Client: A histidine lies among hydrophobic side chains on the helices of my target, a PRD domain-containing protein. What would suit that surface?

Target: MNDMGEQVTEIGELADRMLAQVYALLSEHHIIPNAVQEQMLTSHVRAMAHRSVTGEPLPEVDASLFDEISAESMALARDIVAAFGNLPEEEAWLLSVHFEVAKDNL

Starting nanobody: EVQLVESGGGLVQPGGSLRLSCAASGFVVQYFAKSWVRQAPGKGLEWIGRITLFYGIDYNPSLKSLVTISRDNSKNTLYLQMNSLRAEDTATYYCARSRRRPANYDYWGQGTTVTVSS

The two are predicted to dock like this:
């Protein structure tokens, strides 16, 4: 049985595909992350891919932290989470923060 | 089980600097709001600052020039850097986790004592 090597490759390929979709979506909505935000976003999407492939549960998250996320950022995040197909709603909450902070860039 | 353990306190001379640590276990610090709070002898609690998810740090305006809050996600640890310490900064320093805003802390550390001798 090929276990860790196959998952690492699968996680990387999923992360690359999903990052491509994220950047296409952000570009369509005129959201351009800066260099630090890109690094944070890449790391986050790779973690989402890891949870998607391995089934590792998302740690407990405080829902009240997301009260001020715009409807646009949340909707974009929900679209990405839906594309993964097997992640909980809370993944959209976390991802939306990255989109929200990038919206204010010039 | 959720635990917060503060360390790094001690005796420091006026004008000195000190970095406090808050080691967390039982939860991932990145996904919760955490605050540093202090209590001087015979005084009430004074909020120092709050760090949230990926990007957000808020400070008590009266302390902003004296303190810096940071986080090391790989060590699941929160830090409080204090500079130019004065006698009035003598206090027990706590880190606390919030479940809801504001001032709704569900877990506290036991505190670490900082004494600034005049």
């Amino acid at each position: 049985m090929n276990d860790m090597g196959e998952q690492v490759t699968e996680i990387g390929e999923l992360a690359d595909r999903m990052l491509a979709q994220v950047y296409a979506l952000l570009s369509e909505h005129h959201i351009i992350p800066n260099a630090v935000q890109e690094q944070m976003l890449t790391s986050h999407v790779r973690a989402m891919a890891h949870r998607s492939v391995t089934g590792e549960p998302l740690p407990e998250v405080d829902a009240s932290l997301f009260d001020e996320i715009s409807a646009e950022s949340m909707a974009l995040a929900r679209d990405i989470v839906a594309a993964f197909g097997n992640l909980p709603e809370e993944e959209a909450w976390l991802l939306s923060v990255h989109f929200e902070v990038a919206k204010d860039n010039l | 089980e959720v635990q917060l353990v503060e360390s790094g306190g001690g005796l420091v001379q006026p004008g000195g600097s000190l970095r406090l640590s808050c080691a967390a276990s039982g939860f991932v610090v990145q996904y919760f709001a955490k605050s540093w709070v202090r209590q001087a002898p015979g005084k009430g609690l004074e909020w120092i600052g709050r760090i949230t998810l990926f990007y957000g740090i808020d400070y008590n305006p009266s302390l902003k020039s004296l303190v810096t809050i940071s986080r090391d996600n790989s060590k699941n640890t929160l830090y409080l850097q204090m500079n130019s310490l004065r006698a009035e900064d003598t206090a027990t320093y706590y880190c606390a986790r919030s479940r809801r805003r504001p001032a709704n802390y569900d877990y506290w550390g036991q505190g670490t004592t900082v004494t600034v001798s005049s």

Consultant: Every structure and binding effect here is predicted by computation, not measured in a laboratory. Numbering runs sequentially along each chain, with no antibody scheme, and all changes are in the binder.

Client: What about F32Y in CDR1, with T52Q and L53I in CDR2?

Consultant: The start has no reliable placement on the target, so its contacts are unknown. Predicted binding is weaker, and the variant offers no dependable structure to explain why.

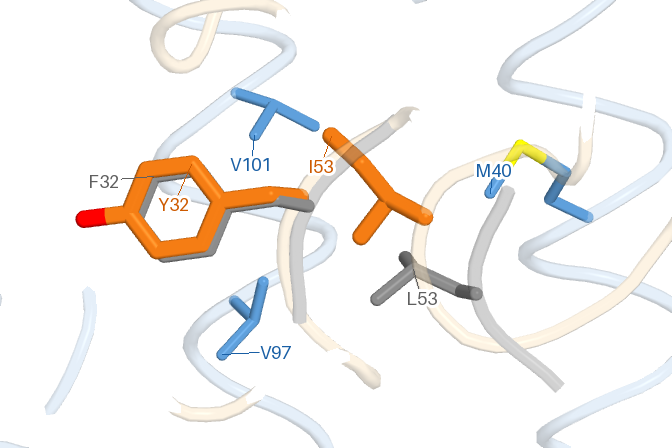
L53I and F32Y near target Met40, Val97 and Val101, with old side chains gray, new ones orange and target residues blue. Each close-up shows one of several predicted models, with close polar atoms joined by dashes; only those that persist from model to model count as bonds in the text.

Client: And F54Y and Y55G in CDR2, with S98D in CDR3?

Consultant: This step is predicted to impair binding relative to the start. Glycine removes a ring and loosens the backbone, but no contacts confirm that explanation.

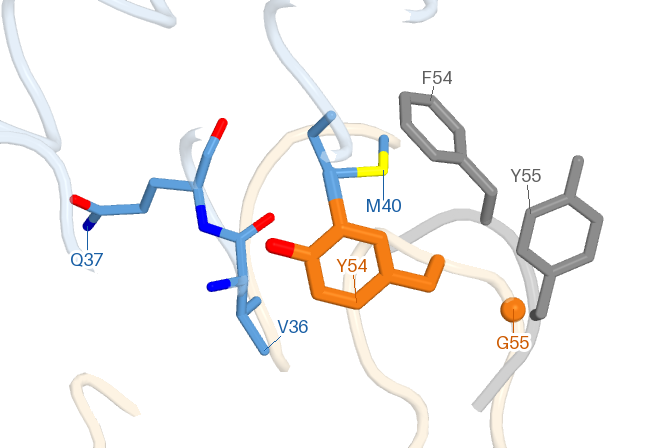
F54Y and Y55G near target Val36, Gln37 and Met40.

Client: How do V28W and A33L in CDR1 fare with R99K in CDR3?

Consultant: The predicted effect is negative. CDR1 gains bulk, but with placement still uncertain, the cause is unclear.

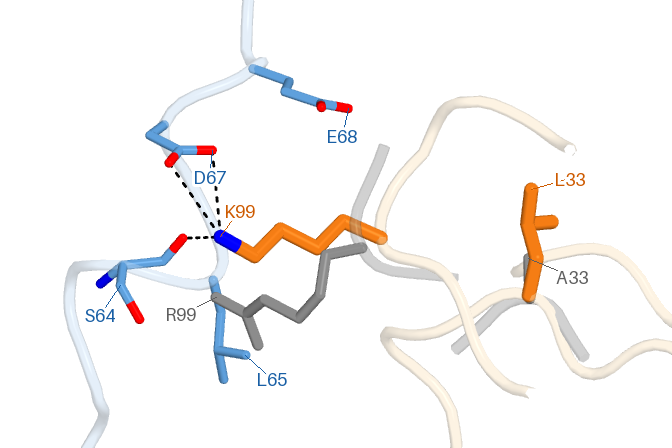
R99K and A33L near target Ser64, Leu65, Asp67 and Glu68.

Client: What about F54W, with A103D and N104D in CDR3?

Consultant: These are predicted to improve binding over the start, and all carry forward into the best design so far. The binder now has a defined position, with its Trp54 against the target's helical His44, Leu94, Val97 and His98. The broad indole plausibly suits both aliphatic side chains and histidine rings. Neither aspartate makes a lasting contact, though either could help indirectly.

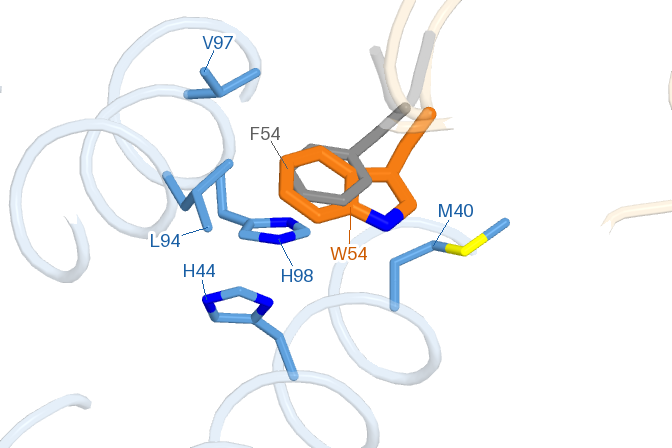
F54W with target Met40, His44, Leu94, Val97 and His98.

Client: From there, F32S, T52S and W54F?

Consultant: Binder Phe32 lies along the target loop at Glu60, Val61 and Asp62, Trp54 covers the helical patch, and Thr52 has no regular partner. Predicted binding is much weaker, and placement becomes uncertain. Shrinking two aromatics may sacrifice too much buried surface.

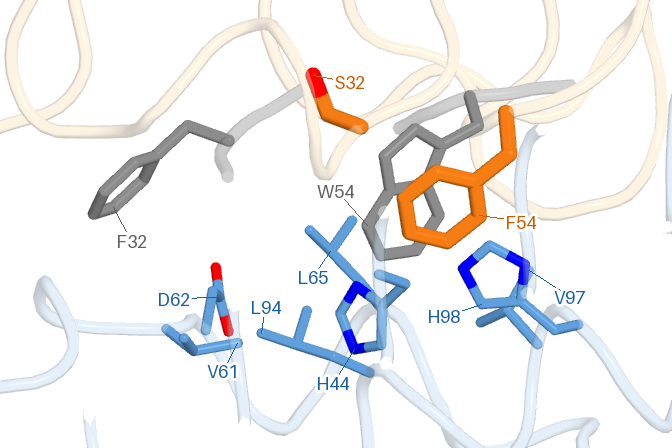
W54F and F32S with target His44, Val61, Asp62 and His98.

Client: What of L53K, W54Y and S98F?

Consultant: Beside Trp54, binder Leu53 rests on target Leu65, Phe66 and Val97, while Ser98 grazes target Asp62. The step is predicted to destabilize the complex severely, leaving no clear arrangement. Burying lysine's charge among nonpolar groups is one possible cost.

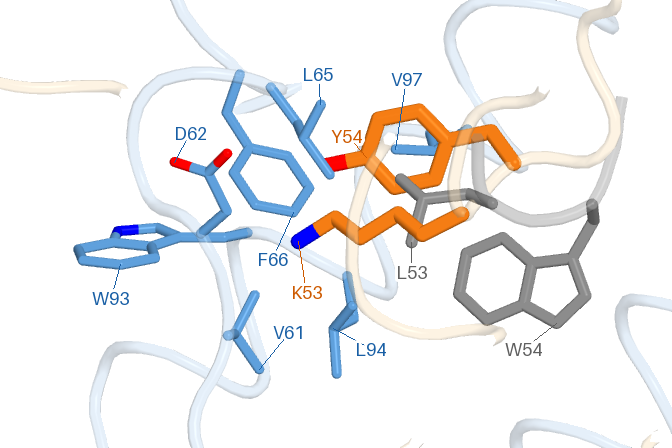
W54Y and L53K overlaid near target Leu65, Phe66, Leu94 and Val97.

Client: And Y55V, R99N and R101N?

Consultant: Binder Tyr55 contacts target Met40, Val97, His98 and Val101, hydrogen bonding to the histidine. In CDR3, Arg99 brushes target Asp62 and Arg101 holds nothing consistently. The predicted effect is strongly negative. New contacts are unresolved, but valine lacks tyrosine's reach and hydroxyl, which may matter.

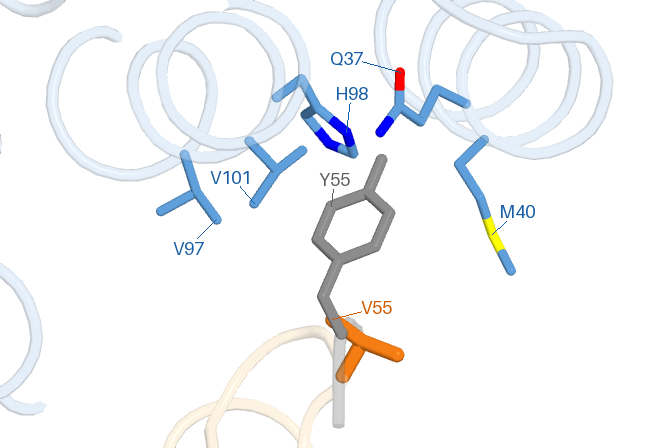
Y55V overlaid near target Met40, Val97, His98 and Val101.

Client: Suppose we combine Y31I, R50S and Y55R?

Consultant: Tyr31 in CDR1 sits against target Pro59, Val61 and Leu94, with a backbone-to-backbone hydrogen bond to Asp62. Binder Arg50 skims target Leu65, and Tyr55 holds the histidine. This is predicted to diminish binding sharply. No reliable interface remains, perhaps because both tyrosine rings go at once.

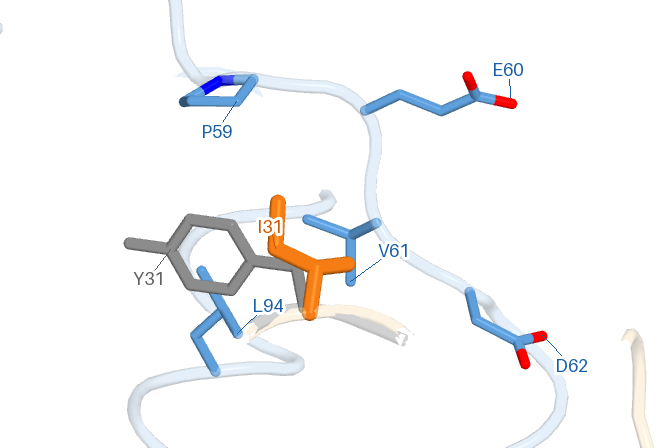
Y31I overlaid near target Pro59, Val61, Asp62 and Leu94.

Client: What about Y31W, Y55R and S98G?

Consultant: These replace the same tyrosines, plus the serine near target Asp62. Predicted binding is far weaker, with no settled placement. Tryptophan may be too bulky, or arginine may suit the largely nonpolar helical surface poorly.

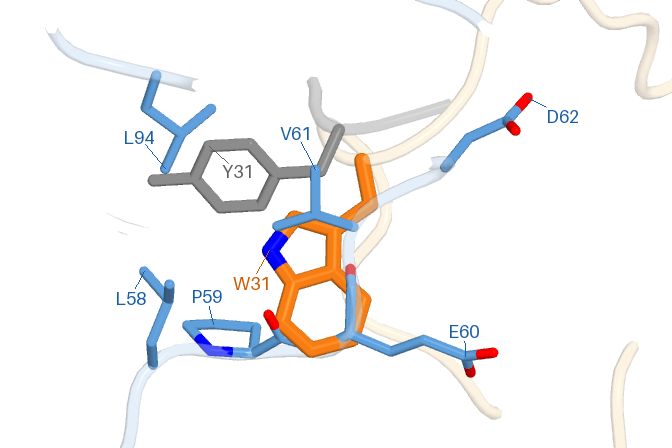
Y31W overlaid near target Pro59, Val61, Asp62 and Leu94.

Client: And V28T, V29L and F32A, all in CDR1?

Consultant: Binder Val28 touches target Pro59, Val29 has no persistent contact, and Phe32 lines the target loop. The combination is predicted to impair binding greatly. Its geometry is uncertain, but it probably offers that loop less nonpolar surface.

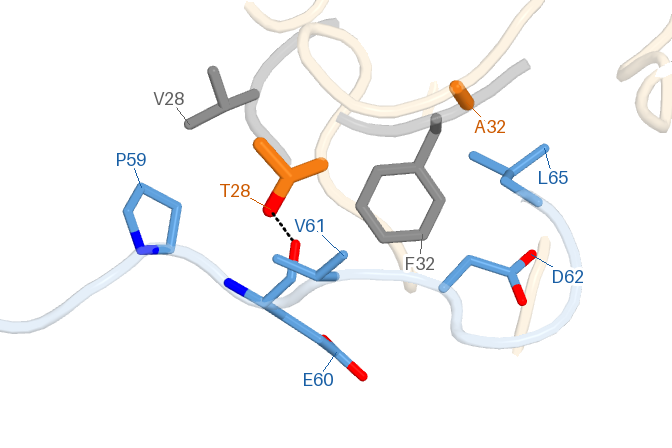
F32A and V28T with target Pro59, Glu60, Val61 and Asp62.

Client: What if only F32S and W54F are made?

Consultant: The old rings cover the target loop and helical patch, respectively. The predicted effect is strongly negative, with no trustworthy placement. So the earlier loss does not require T52S, although these two changes remain entangled.

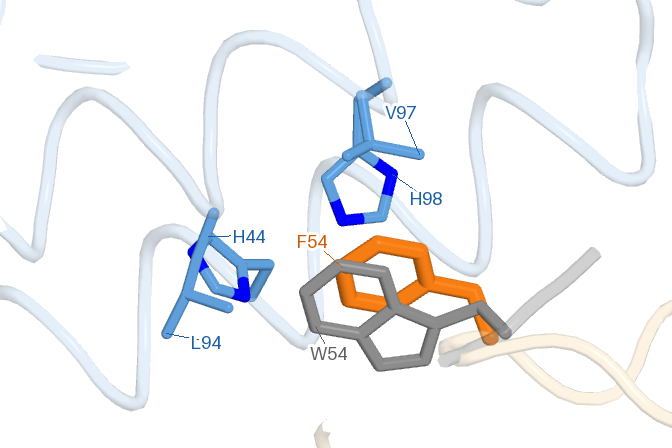
W54F with target His44, Leu94, Val97 and His98.

Client: How about T52I, L53W and R101K?

Consultant: Of these binder residues, only Leu53 has steady partners, target Leu65, Phe66 and Val97. The step is predicted to diminish binding. The new arrangement is unclear, but tryptophan may crowd a space that leucine fits.

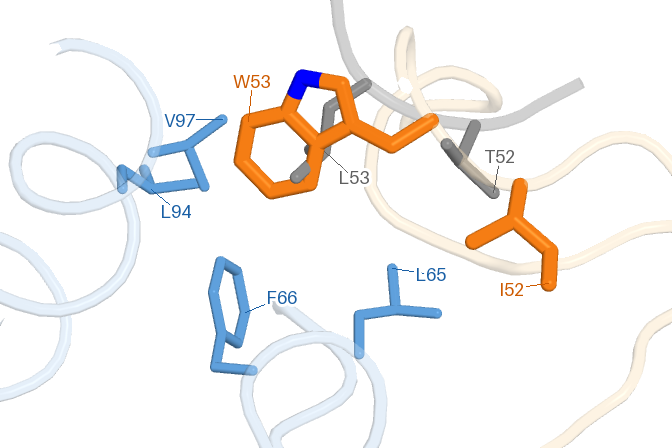
L53W and T52I with target Leu65, Phe66, Leu94 and Val97.

Client: And F32A, T52W and G56S?

Consultant: Binder Phe32 meets target Glu60 through Asp62, while Thr52 and Gly56 make no lasting contact. Predicted binding is much weaker, and the interface is undefined. Losing the ring is a recurring suspect, though the CDR2 changes could also distort their own loop.

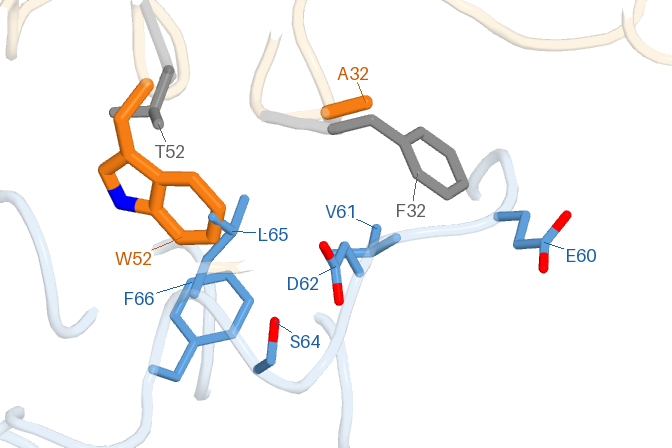
F32A and T52W overlaid near target Glu60, Val61, Asp62 and Leu65.

Client: What happens with K34V and W54F?

Consultant: Lys34 in CDR1 has no regular target partner, and Trp54 occupies the helical patch. The pair is predicted to stabilize the complex, giving the best design so far. Binder Phe54 keeps target His44, Leu94, Val97 and His98, and binder Arg100 gains contact with target Ser64. Val34 stays off the target, so it might help by supporting the binder's fold. Phenylalanine is evidently tolerated here, which casts more suspicion on F32S in the earlier pair.

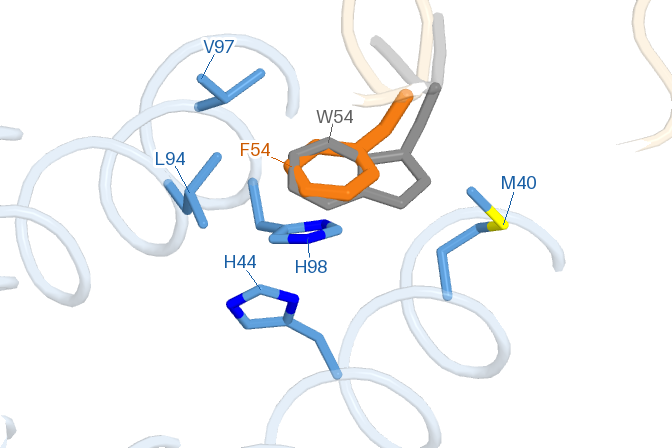
W54F with target Met40, His44, Leu94, Val97 and His98.

Client: Building on that, F54W, R99Y and R100K?

Consultant: Binder Phe54 has those helical contacts, and Arg99 grazes target Asp62 and Ser64. Binder Arg100 meets target Ser64, Asp67 and Glu68, forming a salt bridge with the glutamate. This step is predicted to boost binding greatly and becomes the best design so far.

Binder Trp54 adds target Met40, and Tyr99 settles against target Asp62. Binder Lys100 only skims target Asp62 and Ser64, losing the salt bridge, while Phe32 loses target Val61. Broader aromatic packing may outweigh those losses, but no single change can take the credit.

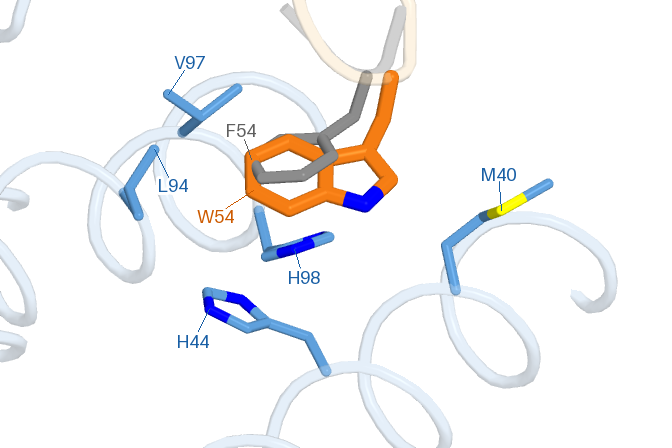
F54W with target Met40, His44, Leu94, Val97 and His98.

Client: What about Y31W, F32L and Y55F?

Consultant: Binder Tyr31 and Phe32 line the target loop, while Tyr55 now also reaches target Gln37 and still bonds to His98. The predicted effect is strongly negative, with no dependable placement. All three replacements are hydrophobic, so shape or the missing hydroxyls may be responsible.

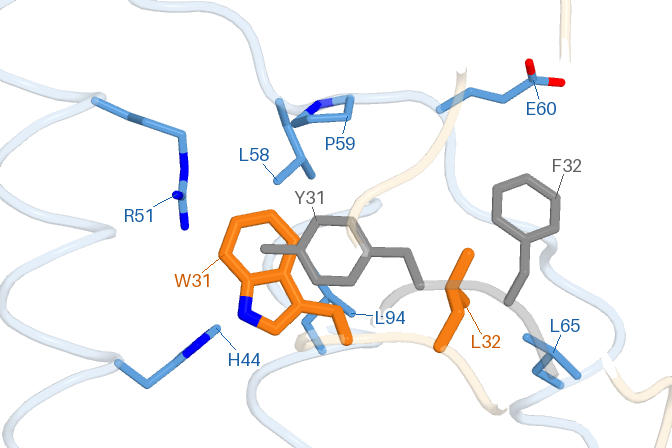
Y31W and F32L with target Pro59, Glu60, Leu65 and Leu94.

Client: And Y31L, T52F and W54F?

Consultant: Binder Tyr31 spans target Pro59, Val61 and Leu94, Thr52 brushes target Leu65, and Trp54 covers the helical patch. This is predicted to destabilize the complex markedly. New contacts are unknown, but since Phe54 is tolerated earlier, the other changes seem likelier causes.

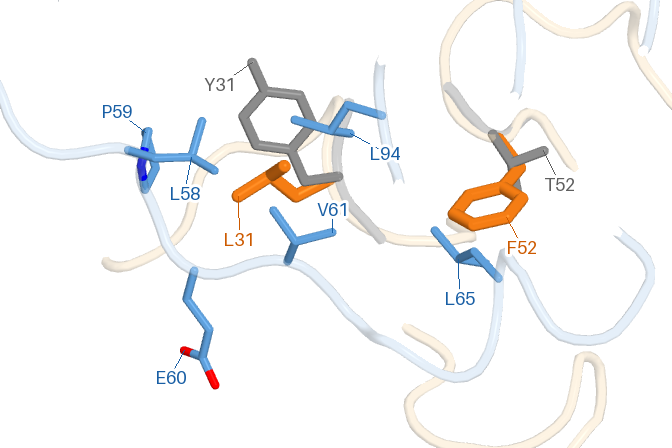
Y31L and T52F overlaid near target Pro59, Val61, Leu65 and Leu94.

Client: How do Y31I and S98Y fare?

Consultant: Binder Tyr31 has those same partners, and Ser98 lightly touches target Asp62. Predicted binding is far weaker, and placement is unresolved. Branched isoleucine may substitute poorly for a flat ring, or the new tyrosine may crowd CDR3.

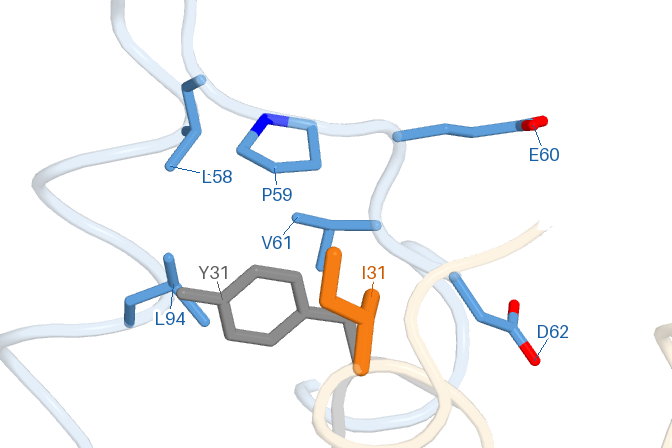
Y31I overlaid near target Pro59, Val61, Asp62 and Leu94.

Client: Which design is best overall?

Consultant: The one carrying K34V, F54W, R99Y, R100K, A103D and N104D. Its predicted binding is much stronger than the start's, and its modelled interface is well defined.

Its sequence: EVQLVESGGGLVQPGGSLRLSCAASGFVVQYFAVSWVRQAPGKGLEWIGRITLWYGIDYNPSLKSLVTISRDNSKNTLYLQMNSLRAEDTATYYCARSYKRPDDYDYWGQGTTVTVSS

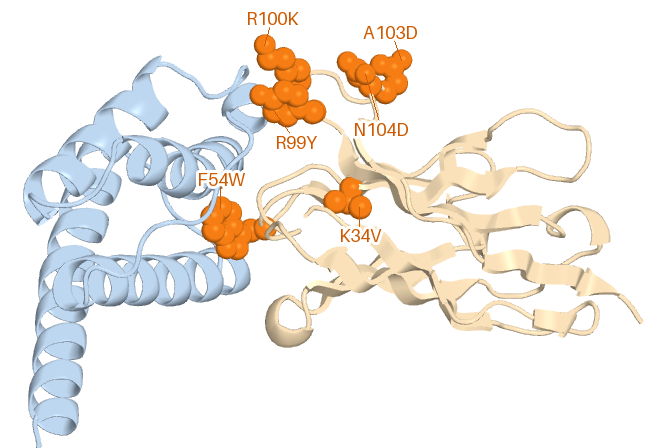
The whole final complex, with the target pale blue, the binder pale orange and side chains that differ from the start as orange spheres.

Client: So what does this target want from a binder?

Consultant: The predictions favor aromatic packing on two neighboring surfaces. On the helices, binder Trp54 and Tyr55 cover target His98 and its nonpolar neighbors, with the tyrosine supplying a hydrogen bond, while the medium-sized Leu53 meets target Leu65 and Phe66. Along the target loop from Pro59 to Asp62, they favor the binder's compact Val28 and the rings of Tyr31, Phe32 and Tyr99.

They disfavor combinations that shrink binder Phe32, replace Tyr31 or Tyr55, or put charge or extra bulk at position 53. Because every step bundles changes, those preferences remain inferences.